# Substitutions in a minibinder designed against curlin

The target was curlin from Alphaproteobacteria.

Target sequence: MKKTLSKAAMVAFLAIAGSAAPALAGGTLSFTLTPQNPGQNNLMRAGLMAAAVANDLSSGGGIKQNGLNNMAGLAQNGFGNQGLILQNGNGHSGSIRQTGSNHAYGLFQFGDNADAHIAQSGHGQTGTTFQFGW

Starting binder sequence: SFTLPIEIKVNGPLPKKKRGEFYGVLRIVIYLILLFKKLEEEAAGGDEDAKEEIDEMVEKMLEQMVEAMEKLDPLFEKEEFDEIVEELEEALQ

Predicted structure:
């Protein structure tokens, strides 16, 4: 009984996923801004801190999702790392993985169906990615 | 110097109803570009050659944005883009 139902459910899931192909009208635009000197790094950190306060991101552990079917993950291994993920809209997928110390990154996804996965390693790396999907 | 990779995927044009939100995001990105430009030029002091390199780099970034907009927005007008840049430059003075 269970194996038979599991096979039928898996086949039905695959058929539904295949028939739910993305709309043809879509698109995505992504901007990644990466500082290259200490002054720019400090500006980026201050800007990300301001963005975190303005969007009340600290209450959600650095993640805020406004909309449906949004997926976000923040993994930090080390000290002093700051990660922010803001998803405004539907169907976004985003992650930030920070290994090491004093990293700062902001991922800001707007519109629909944006997808980005960020990895930082070493020390003191900063950056931000803005995406707009449709 | 700083870097601004731009990635685009276009299966269909930007819908008219999403232009408002899209240009809101675009203004944020342009503002950050211009803010980093200002910081770099202040750090260059009186070094005119360094300032020219910064200006050329930012001009190329803005040109890449214009090219991306031309591909994805059927209602794109470069004059509107130029007005946004000028407005944000004035705001940073």
């Amino acid at each position: 009984m269970k194996k038979t139902l599991s096979k039928a459910a898996m086949v039905a899931f695959l058929a539904i996923a295949g028939s739910a192909a993305p709309a043809l009208a879509g698109g995505t635009l992504s901007f990644t801004l990466t500082p290259q000197n200490p002054g720019q790094n400090n500006l980026m950190r201050a800007g990300l801190m301001a963005a975190a306060v303005a969007n009340d991101l600290s209450s959600g552990g650095g993640i805020k999702q406004n909309g449906l079917n949004n997926m976000a993950g923040l993994a930090q291994n080390g000290f002093g790392n700051q990660g922010l993920i803001l998803q405004n809209g539907n169907g976004h997928s985003g992650s930030i993985r920070q290994t090491g110390s004093n990293h700062a990154y902001g991922l800001f996804q707007f519109g629909d169906n944006a997808d980005a996965h960020i990895a930082q390693s070493g020390h003191g790396q900063t950056g931000t990615t803005f995406q707009f999907g449709w | 110097s700083f870097t601004l990779p731009i990635e685009i995927k276009v299966n269909g044009p930007l819908p008219k109803k999403k232009r408002g939100e899209f240009y809101g995001v675009l203004r944020i990105v342009i503002y950050l570009i211009l803010l980093f430009k200002k910081l770099e030029e202040e750090a260059a002091g009186g070094d005119e050659d360094a300032k020219e390199e910064i200006d050329e780099m930012v001009e190329k970034m803005l040109e890449q944005m214009v090219e991306a907009m031309e591909k994805l927005d059927p209602l794109f007008e470069k004059e509107e883009f130029d007005e946004i840049v000028e407005e944000l430059e004035e705001a940073l003075q």

All structures and outcomes below were computed, and none was measured.

## Trial 1: glutamate 21 to aspartate, glutamate 40 to leucine

In the binder's first helix, Glu21 lay against target Phe132, and Glu40 hydrogen-bonded to target Gln40. Against the starting design, the initial template, the variant lost heavily on predicted affinity. Asp21 kept its contact, but Leu40, whose side chain cannot hydrogen-bond, met target Leu43 instead. The pose shifted and the binder's strand lost backbone bonds to target Thr32 and Thr34, a plausible source of the loss.

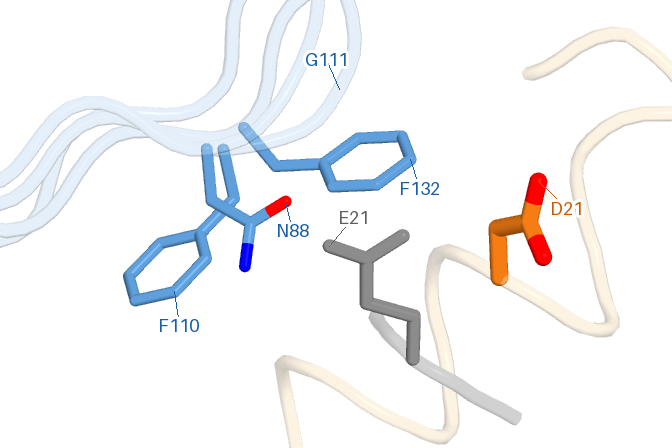
Glutamate 21 to aspartate near target Phe110 and Phe132, with the old side chain gray, the new one orange and target residues blue. Dashes in these pictures mark polar contacts in a single prediction; the text counts only contacts that most of the models share.

## Trial 2: phenylalanine 22 to glycine, valine 25 to tyrosine, leucine 32 to isoleucine

Along the first helix, Phe22 contacted target Leu29 and Phe132, Val25 met target Phe110, and Leu32 met target Leu33 and Phe130. Predicted affinity declined sharply. In a different pose, Gly22 had no stable contact, Tyr25 met target Phe132, and Ile32 kept its partners. Glycine removes hydrophobic bulk and tends to destabilize helices, so it may have contributed.

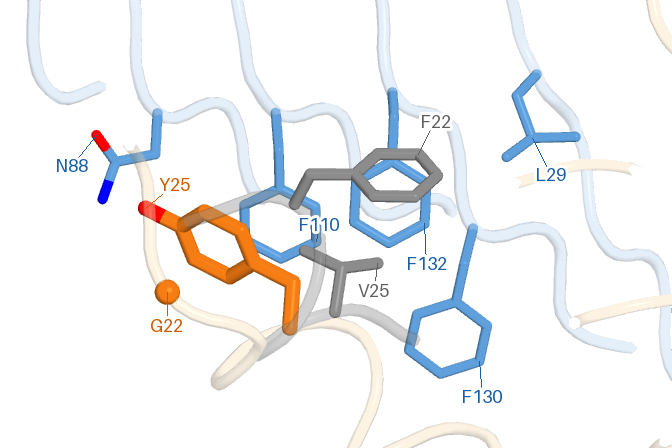
Valine 25 to tyrosine and phenylalanine 22 to glycine, with target Leu29, Phe110 and Phe132.

## Trial 3: leucine 14 to glutamine, leucine 39 to isoleucine, alanine 68 to arginine

Binder loop residue Leu14 rested on target Phe132 and Trp134, Leu39 met target Leu43, and Ala68, in the second helix, grazed target Leu29. The binder's modelled hold loosened greatly. Ile39 kept its contact, but Gln14 and Arg68 found no lasting partner, and strand bonds to target Thr32 and Thr34 disappeared. Polar side chains probably suited these hydrophobic surroundings poorly.

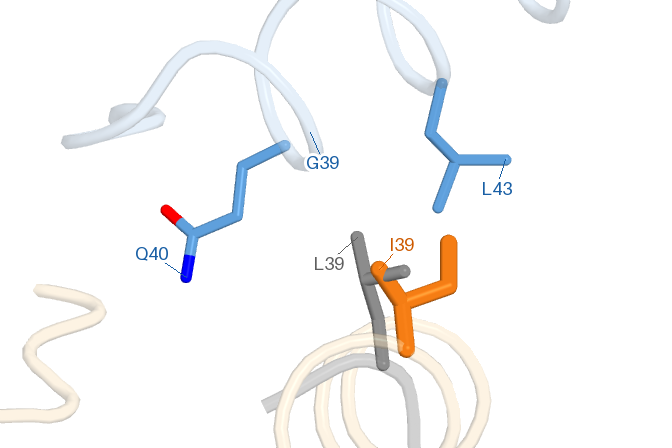
Leucine 39 to isoleucine, with target Gly39, Gln40 and Leu43.

## Trial 4: glutamate 7 to tyrosine, lysine 18 to methionine, glutamate 40 to alanine

Binder Glu7 paired through its backbone with target Ser30. Lys18 formed a salt bridge with target Asp112 and touched Phe132, while Glu40 bonded to target Gln40. The variant was predicted to bind much more weakly. Tyr7 preserved the pairing, Met18 traded the salt bridge for contacts with target Gly111 and Trp134, and Ala40 lost touch with the target. As in trial 1, removing the polar group at position 40 may have been costly.

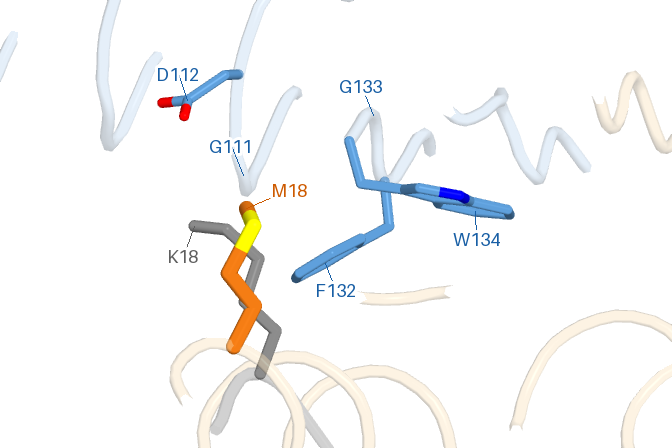
Lysine 18 to methionine, with target Gly111, Asp112, Phe132 and Trp134.

## Trial 5: glutamate 7 to asparagine, glycine 12 to serine

Binder Glu7 made its strand bond to target Ser30, and the backbone of loop residue Gly12 bonded to target Gly26 and Trp134. With these substitutions, predicted binding improved, and the variant became the template. Both positions kept their bonds, while binder Leu4 gained contact with target Phe31 and Asn11 bonded to the backbone of target Ala25. The strand and loop may have seated better, though neither substitution could be credited alone.

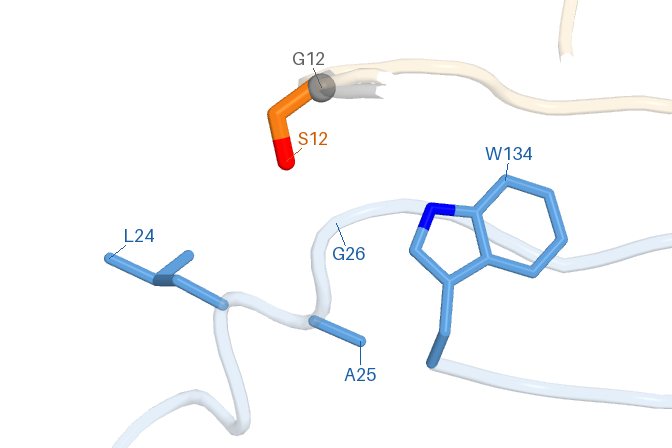
Glycine 12 to serine, with target Ala25, Gly26 and Trp134.

## Trial 6: phenylalanine 2 to leucine, threonine 3 to serine

At the start of the binder's strand, Phe2 contacted target Leu33 and Gln40, and Thr3 paired with target Thr34. The variant's computed binding underperformed the template's. Ser3 kept the pairing, but Leu2 reached only target Leu33, and the backbone bond between binder Ser1 and target Gln36 vanished. The end of the strand may have become less settled.

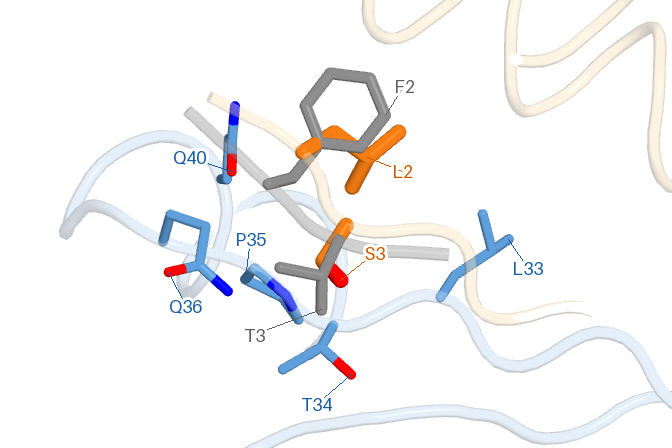
Phenylalanine 2 to leucine and threonine 3 to serine, with target Leu33, Thr34, Gln36 and Gln40.

## Trial 7: proline 5 to lysine, phenylalanine 22 to leucine, glutamate 40 to aspartate

Binder Pro5 paired with and leaned on target Thr32, Phe22 contacted target Leu29 and Phe132, and Glu40 bonded to target Asn37 and Gln40. The variant won on predicted affinity and became the template. Lys5 kept only the backbone bond, while Leu22 and Asp40 retained their predecessors' partners. The contacts did not explain the gain, although replacing proline, which lacks a backbone amide hydrogen, might have regularized the strand.

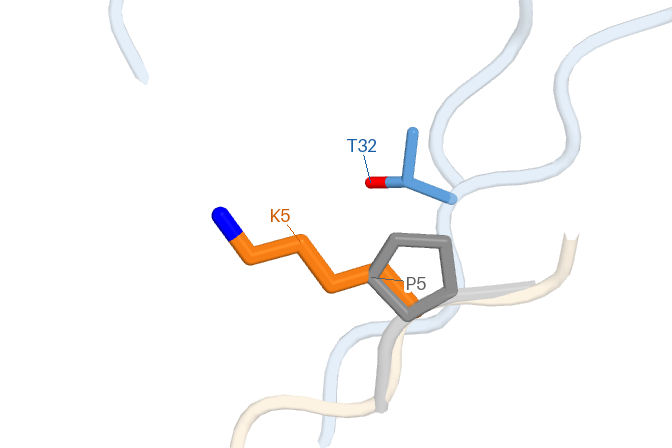
Proline 5 to lysine, with target Thr32.

## Trial 8: phenylalanine 2 to tryptophan, leucine 32 to isoleucine, methionine 69 to phenylalanine

Binder Phe2 touched target Gln40, Leu32 met target Phe130, and Met69, in the second helix, brushed target Leu29. Computed affinity declined. Trp2 added target Pro35, Ile32 added Leu33, and Phe69 settled against Leu29. However, binder Leu22 and Leu26 lost target Leu29 and Phe31, respectively, and Ser1 lost its bond, so the larger rings may have displaced existing contacts.

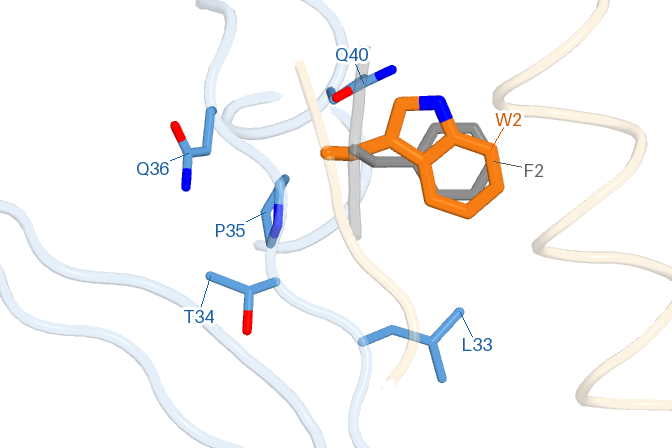
Phenylalanine 2 to tryptophan, with target Pro35, Gln36 and Gln40.

## Trial 9: lysine 18 to leucine, glutamate 21 to alanine, isoleucine 33 to valine

Binder Lys18 was salt-bridged to target Asp112, both Lys18 and Glu21 touched target Phe132, and Ile33 skimmed target Leu33. The predicted hold was essentially unchanged, and the template was retained. Leu18 lay against target Phe132 and Trp134, while Ala21 and Val33 kept the earlier contacts. The salt bridge thus appeared dispensable, perhaps offset by hydrophobic packing.

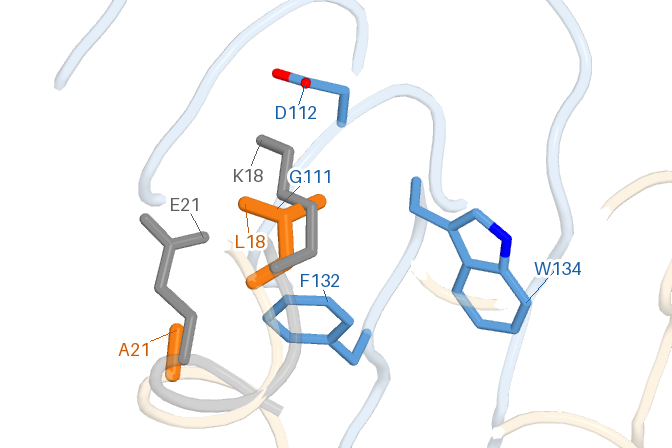
Lysine 18 to leucine and glutamate 21 to alanine, with target Asp112, Phe132 and Trp134.

## Trial 10: threonine 3 to serine, serine 12 to glycine

Binder Thr3 paired with target Thr34 and touched Gln36, while Ser12 bonded to target Gly26 and Trp134. The variant was predicted to bind about as strongly as before and was not adopted. Both positions kept their backbone bonds, although Ser3 no longer touched target Gln36. This suggested that position 12 mattered little in trial 5, and position 3 little in trial 6.

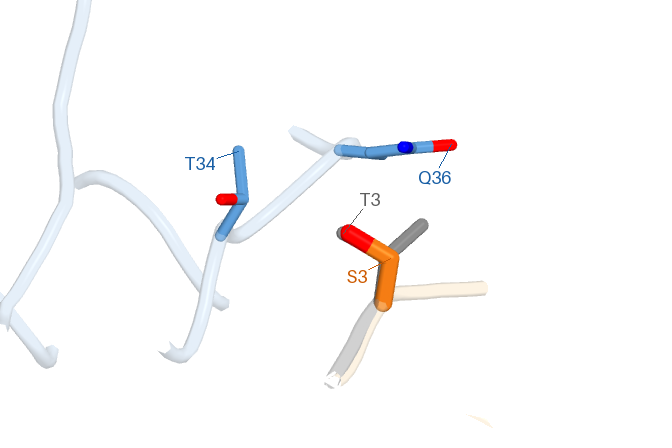
Threonine 3 to serine, with target Thr34 and Gln36.

## Trial 11: proline 15 to isoleucine, leucine 35 to tyrosine, aspartate 40 to glutamate

Binder Pro15 rested on target Trp134, Leu35 met target Leu43, and Asp40 bonded to target Asn37 and Gln40. Modelled binding weakened greatly. Ile15 only grazed target Trp134, Tyr35 made no stable contact, and Glu40 kept target Gln40 but not Asn37. Poorer packing at both ends of the first helix probably contributed.

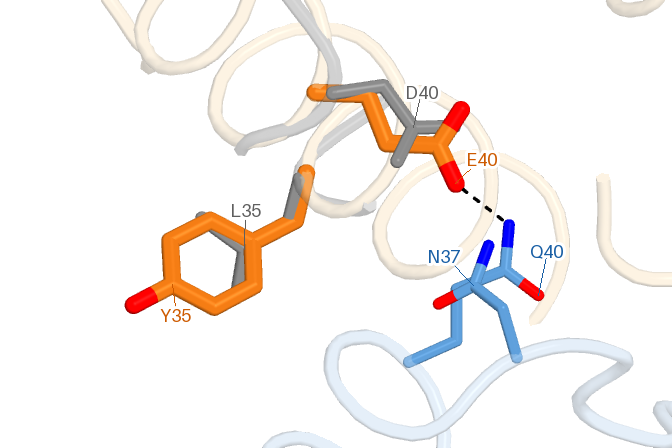
Aspartate 40 to glutamate and leucine 35 to tyrosine, with target Asn37 and Gln40 and the old binder overlaid on the new pose.

## Trial 12: leucine 4 to serine, leucine 14 to valine, leucine 39 to valine

Binder Leu4 contacted target Phe31 and Leu33, Leu14 met target Trp134, and Leu39 met target Gln40 and Leu43. The variant's predicted binding roughly matched that of the template, which remained in use. Ser4 kept only target Phe31, Val14 kept Trp134, and Val39 touched Gly39 and Leu43. New contacts, including binder Ile8 with target Leu29, may have balanced the losses.

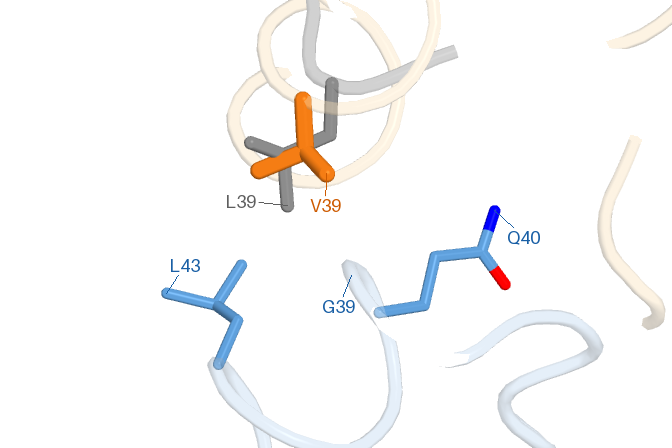
Leucine 39 to valine, with target Gly39, Gln40 and Leu43.

## Trial 13: phenylalanine 2 to tyrosine, valine 29 to leucine

Binder Phe2 touched target Gln40, and Val29, midway along the first helix, contacted target Phe31 and Phe130. The variant lost heavily on computed affinity. Leu29 kept both partners and Tyr2 added target Pro35, but binder Phe36 lost that proline and its backbone bond to target Gln40. Crowding by either larger residue was possible, though the contacts did not explain so large a loss.

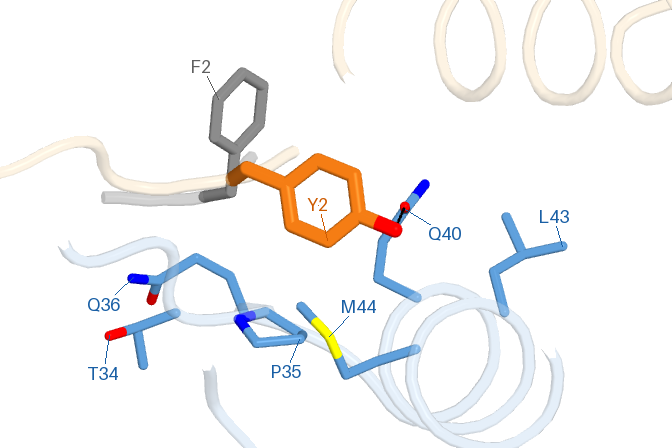
Phenylalanine 2 to tyrosine, with target Pro35, Gln40 and Met44.

## Trial 14: serine 1 to alanine, leucine 14 to threonine, phenylalanine 36 to glutamate

Binder Ser1 bonded to target Gln36, Leu14 met target Trp134, and Phe36 nestled among target Pro35, Gln40, Leu43 and Met44. Predicted affinity declined. Ala1 lost the bond, Thr14 kept its contact, and Glu36 engaged only target Gln40. Binder Phe2 picked up target Pro35 and Met44, but probably could not compensate for a charge in this largely nonpolar site.

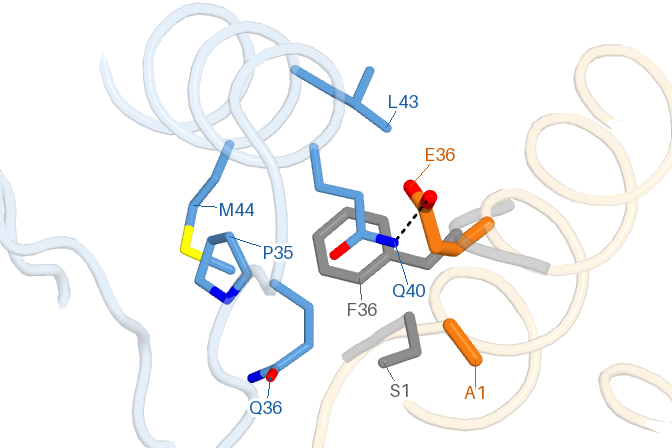
Phenylalanine 36 to glutamate and serine 1 to alanine, with target Pro35, Gln36, Gln40, Leu43 and Met44.

## Trial 15: lysine 9 to arginine, leucine 22 to lysine

Binder Lys9 paired with target Thr28, and Leu22 contacted target Leu29 and Phe132. The modelled hold loosened. Arg9 preserved the pairing, whereas Lys22 kept only target Phe132. Placing a charge against this hydrophobic surface was the likelier cause.

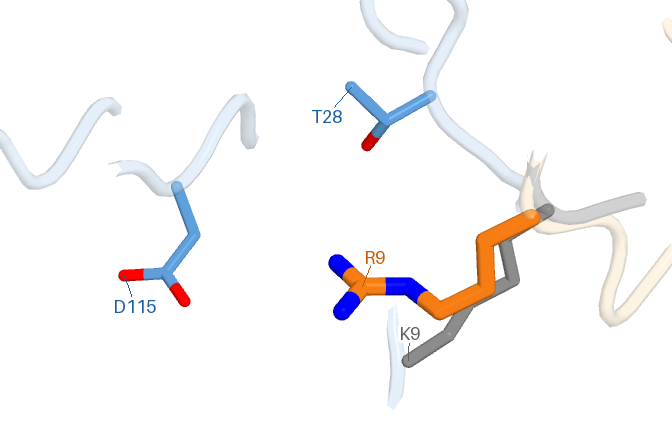
Lysine 9 to arginine, with target Thr28 and Asp115.

## Trial 16: isoleucine 6 to glutamine, serine 12 to arginine

Binder Ile6 touched target Phe31, and Ser12 bonded to target Gly26 and Trp134. The variant was predicted to bind about as strongly as the template and was not carried forward. Gln6 reached target Leu29 as well as Phe31, and Arg12 kept the backbone bonds while leaning on target Gly26. Position 12 apparently tolerated varied side chains because its backbone did the bonding.

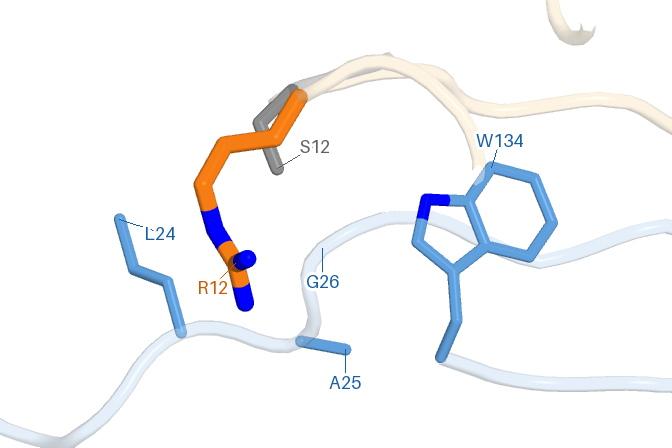
Serine 12 to arginine, with target Ala25, Gly26 and Trp134.

## Trial 17: phenylalanine 2 to alanine, leucine 4 to isoleucine, leucine 72 to phenylalanine

Binder Phe2 touched target Gln40, Leu4 contacted target Phe31 and Leu33, and Leu72, in the second helix, met target Leu29 and Trp134. Predicted binding held about steady, leaving the template unchanged. Ala2 made only glancing contacts, Ile4 kept target Phe31, and Phe72 kept both partners. A ring at position 2 therefore seemed inessential, unless the other substitutions compensated.

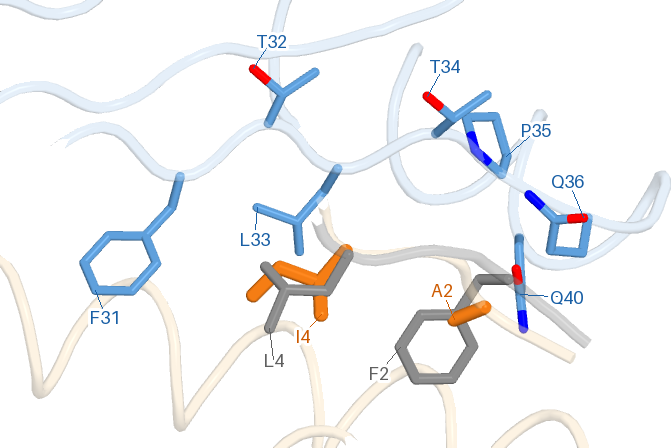
Phenylalanine 2 to alanine and leucine 4 to isoleucine, with target Phe31, Leu33 and Gln40.

## Final design and what the predictions favored

The best design came from trial 7 and had a confidently modelled interface. It surpassed the start in predicted binding and carried proline 5 to lysine, glutamate 7 to asparagine, glycine 12 to serine, phenylalanine 22 to leucine and glutamate 40 to aspartate.

Final binder sequence: SFTLKINIKVNSPLPKKKRGELYGVLRIVIYLILLFKKLDEEAAGGDEDAKEEIDEMVEKMLEQMVEAMEKLDPLFEKEEFDEIVEELEEALQ

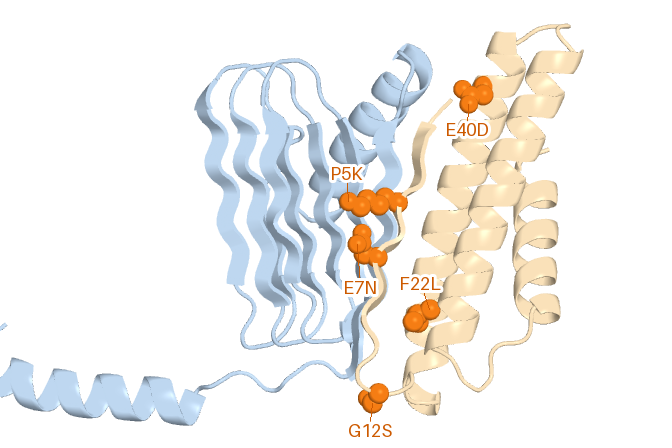
The final complex, with the target pale blue, the binder pale orange and the side chains that differ from the start as orange spheres.

The predictions favored a binder whose strand and adjoining residues paired with the target backbone from Gly26 to Gln36, with some side-chain freedom at binder positions 3, 4, 6 and 12. They also favored nonpolar cover of target Leu29, Phe31, Phe110, Phe130, Phe132 and Trp134, supplied chiefly by binder positions 14, 15, 22, 25, 26, 28, 29, 32, 65 and 72. At the target's helix, the preferred arrangement had leucine at binder position 35, phenylalanine at 36, an aliphatic residue at 39, and aspartate at 40 bonding to target Asn37 and Gln40. The salt bridge from binder Lys18 appeared optional.

Because substitutions were tested in groups, individual liabilities remained inferences. The predictions argued against polar residues at binder position 14, glycine or lysine at 22, a charge at 36, nonpolar residues at 40, and larger side chains at 2, 25, 29 and 35.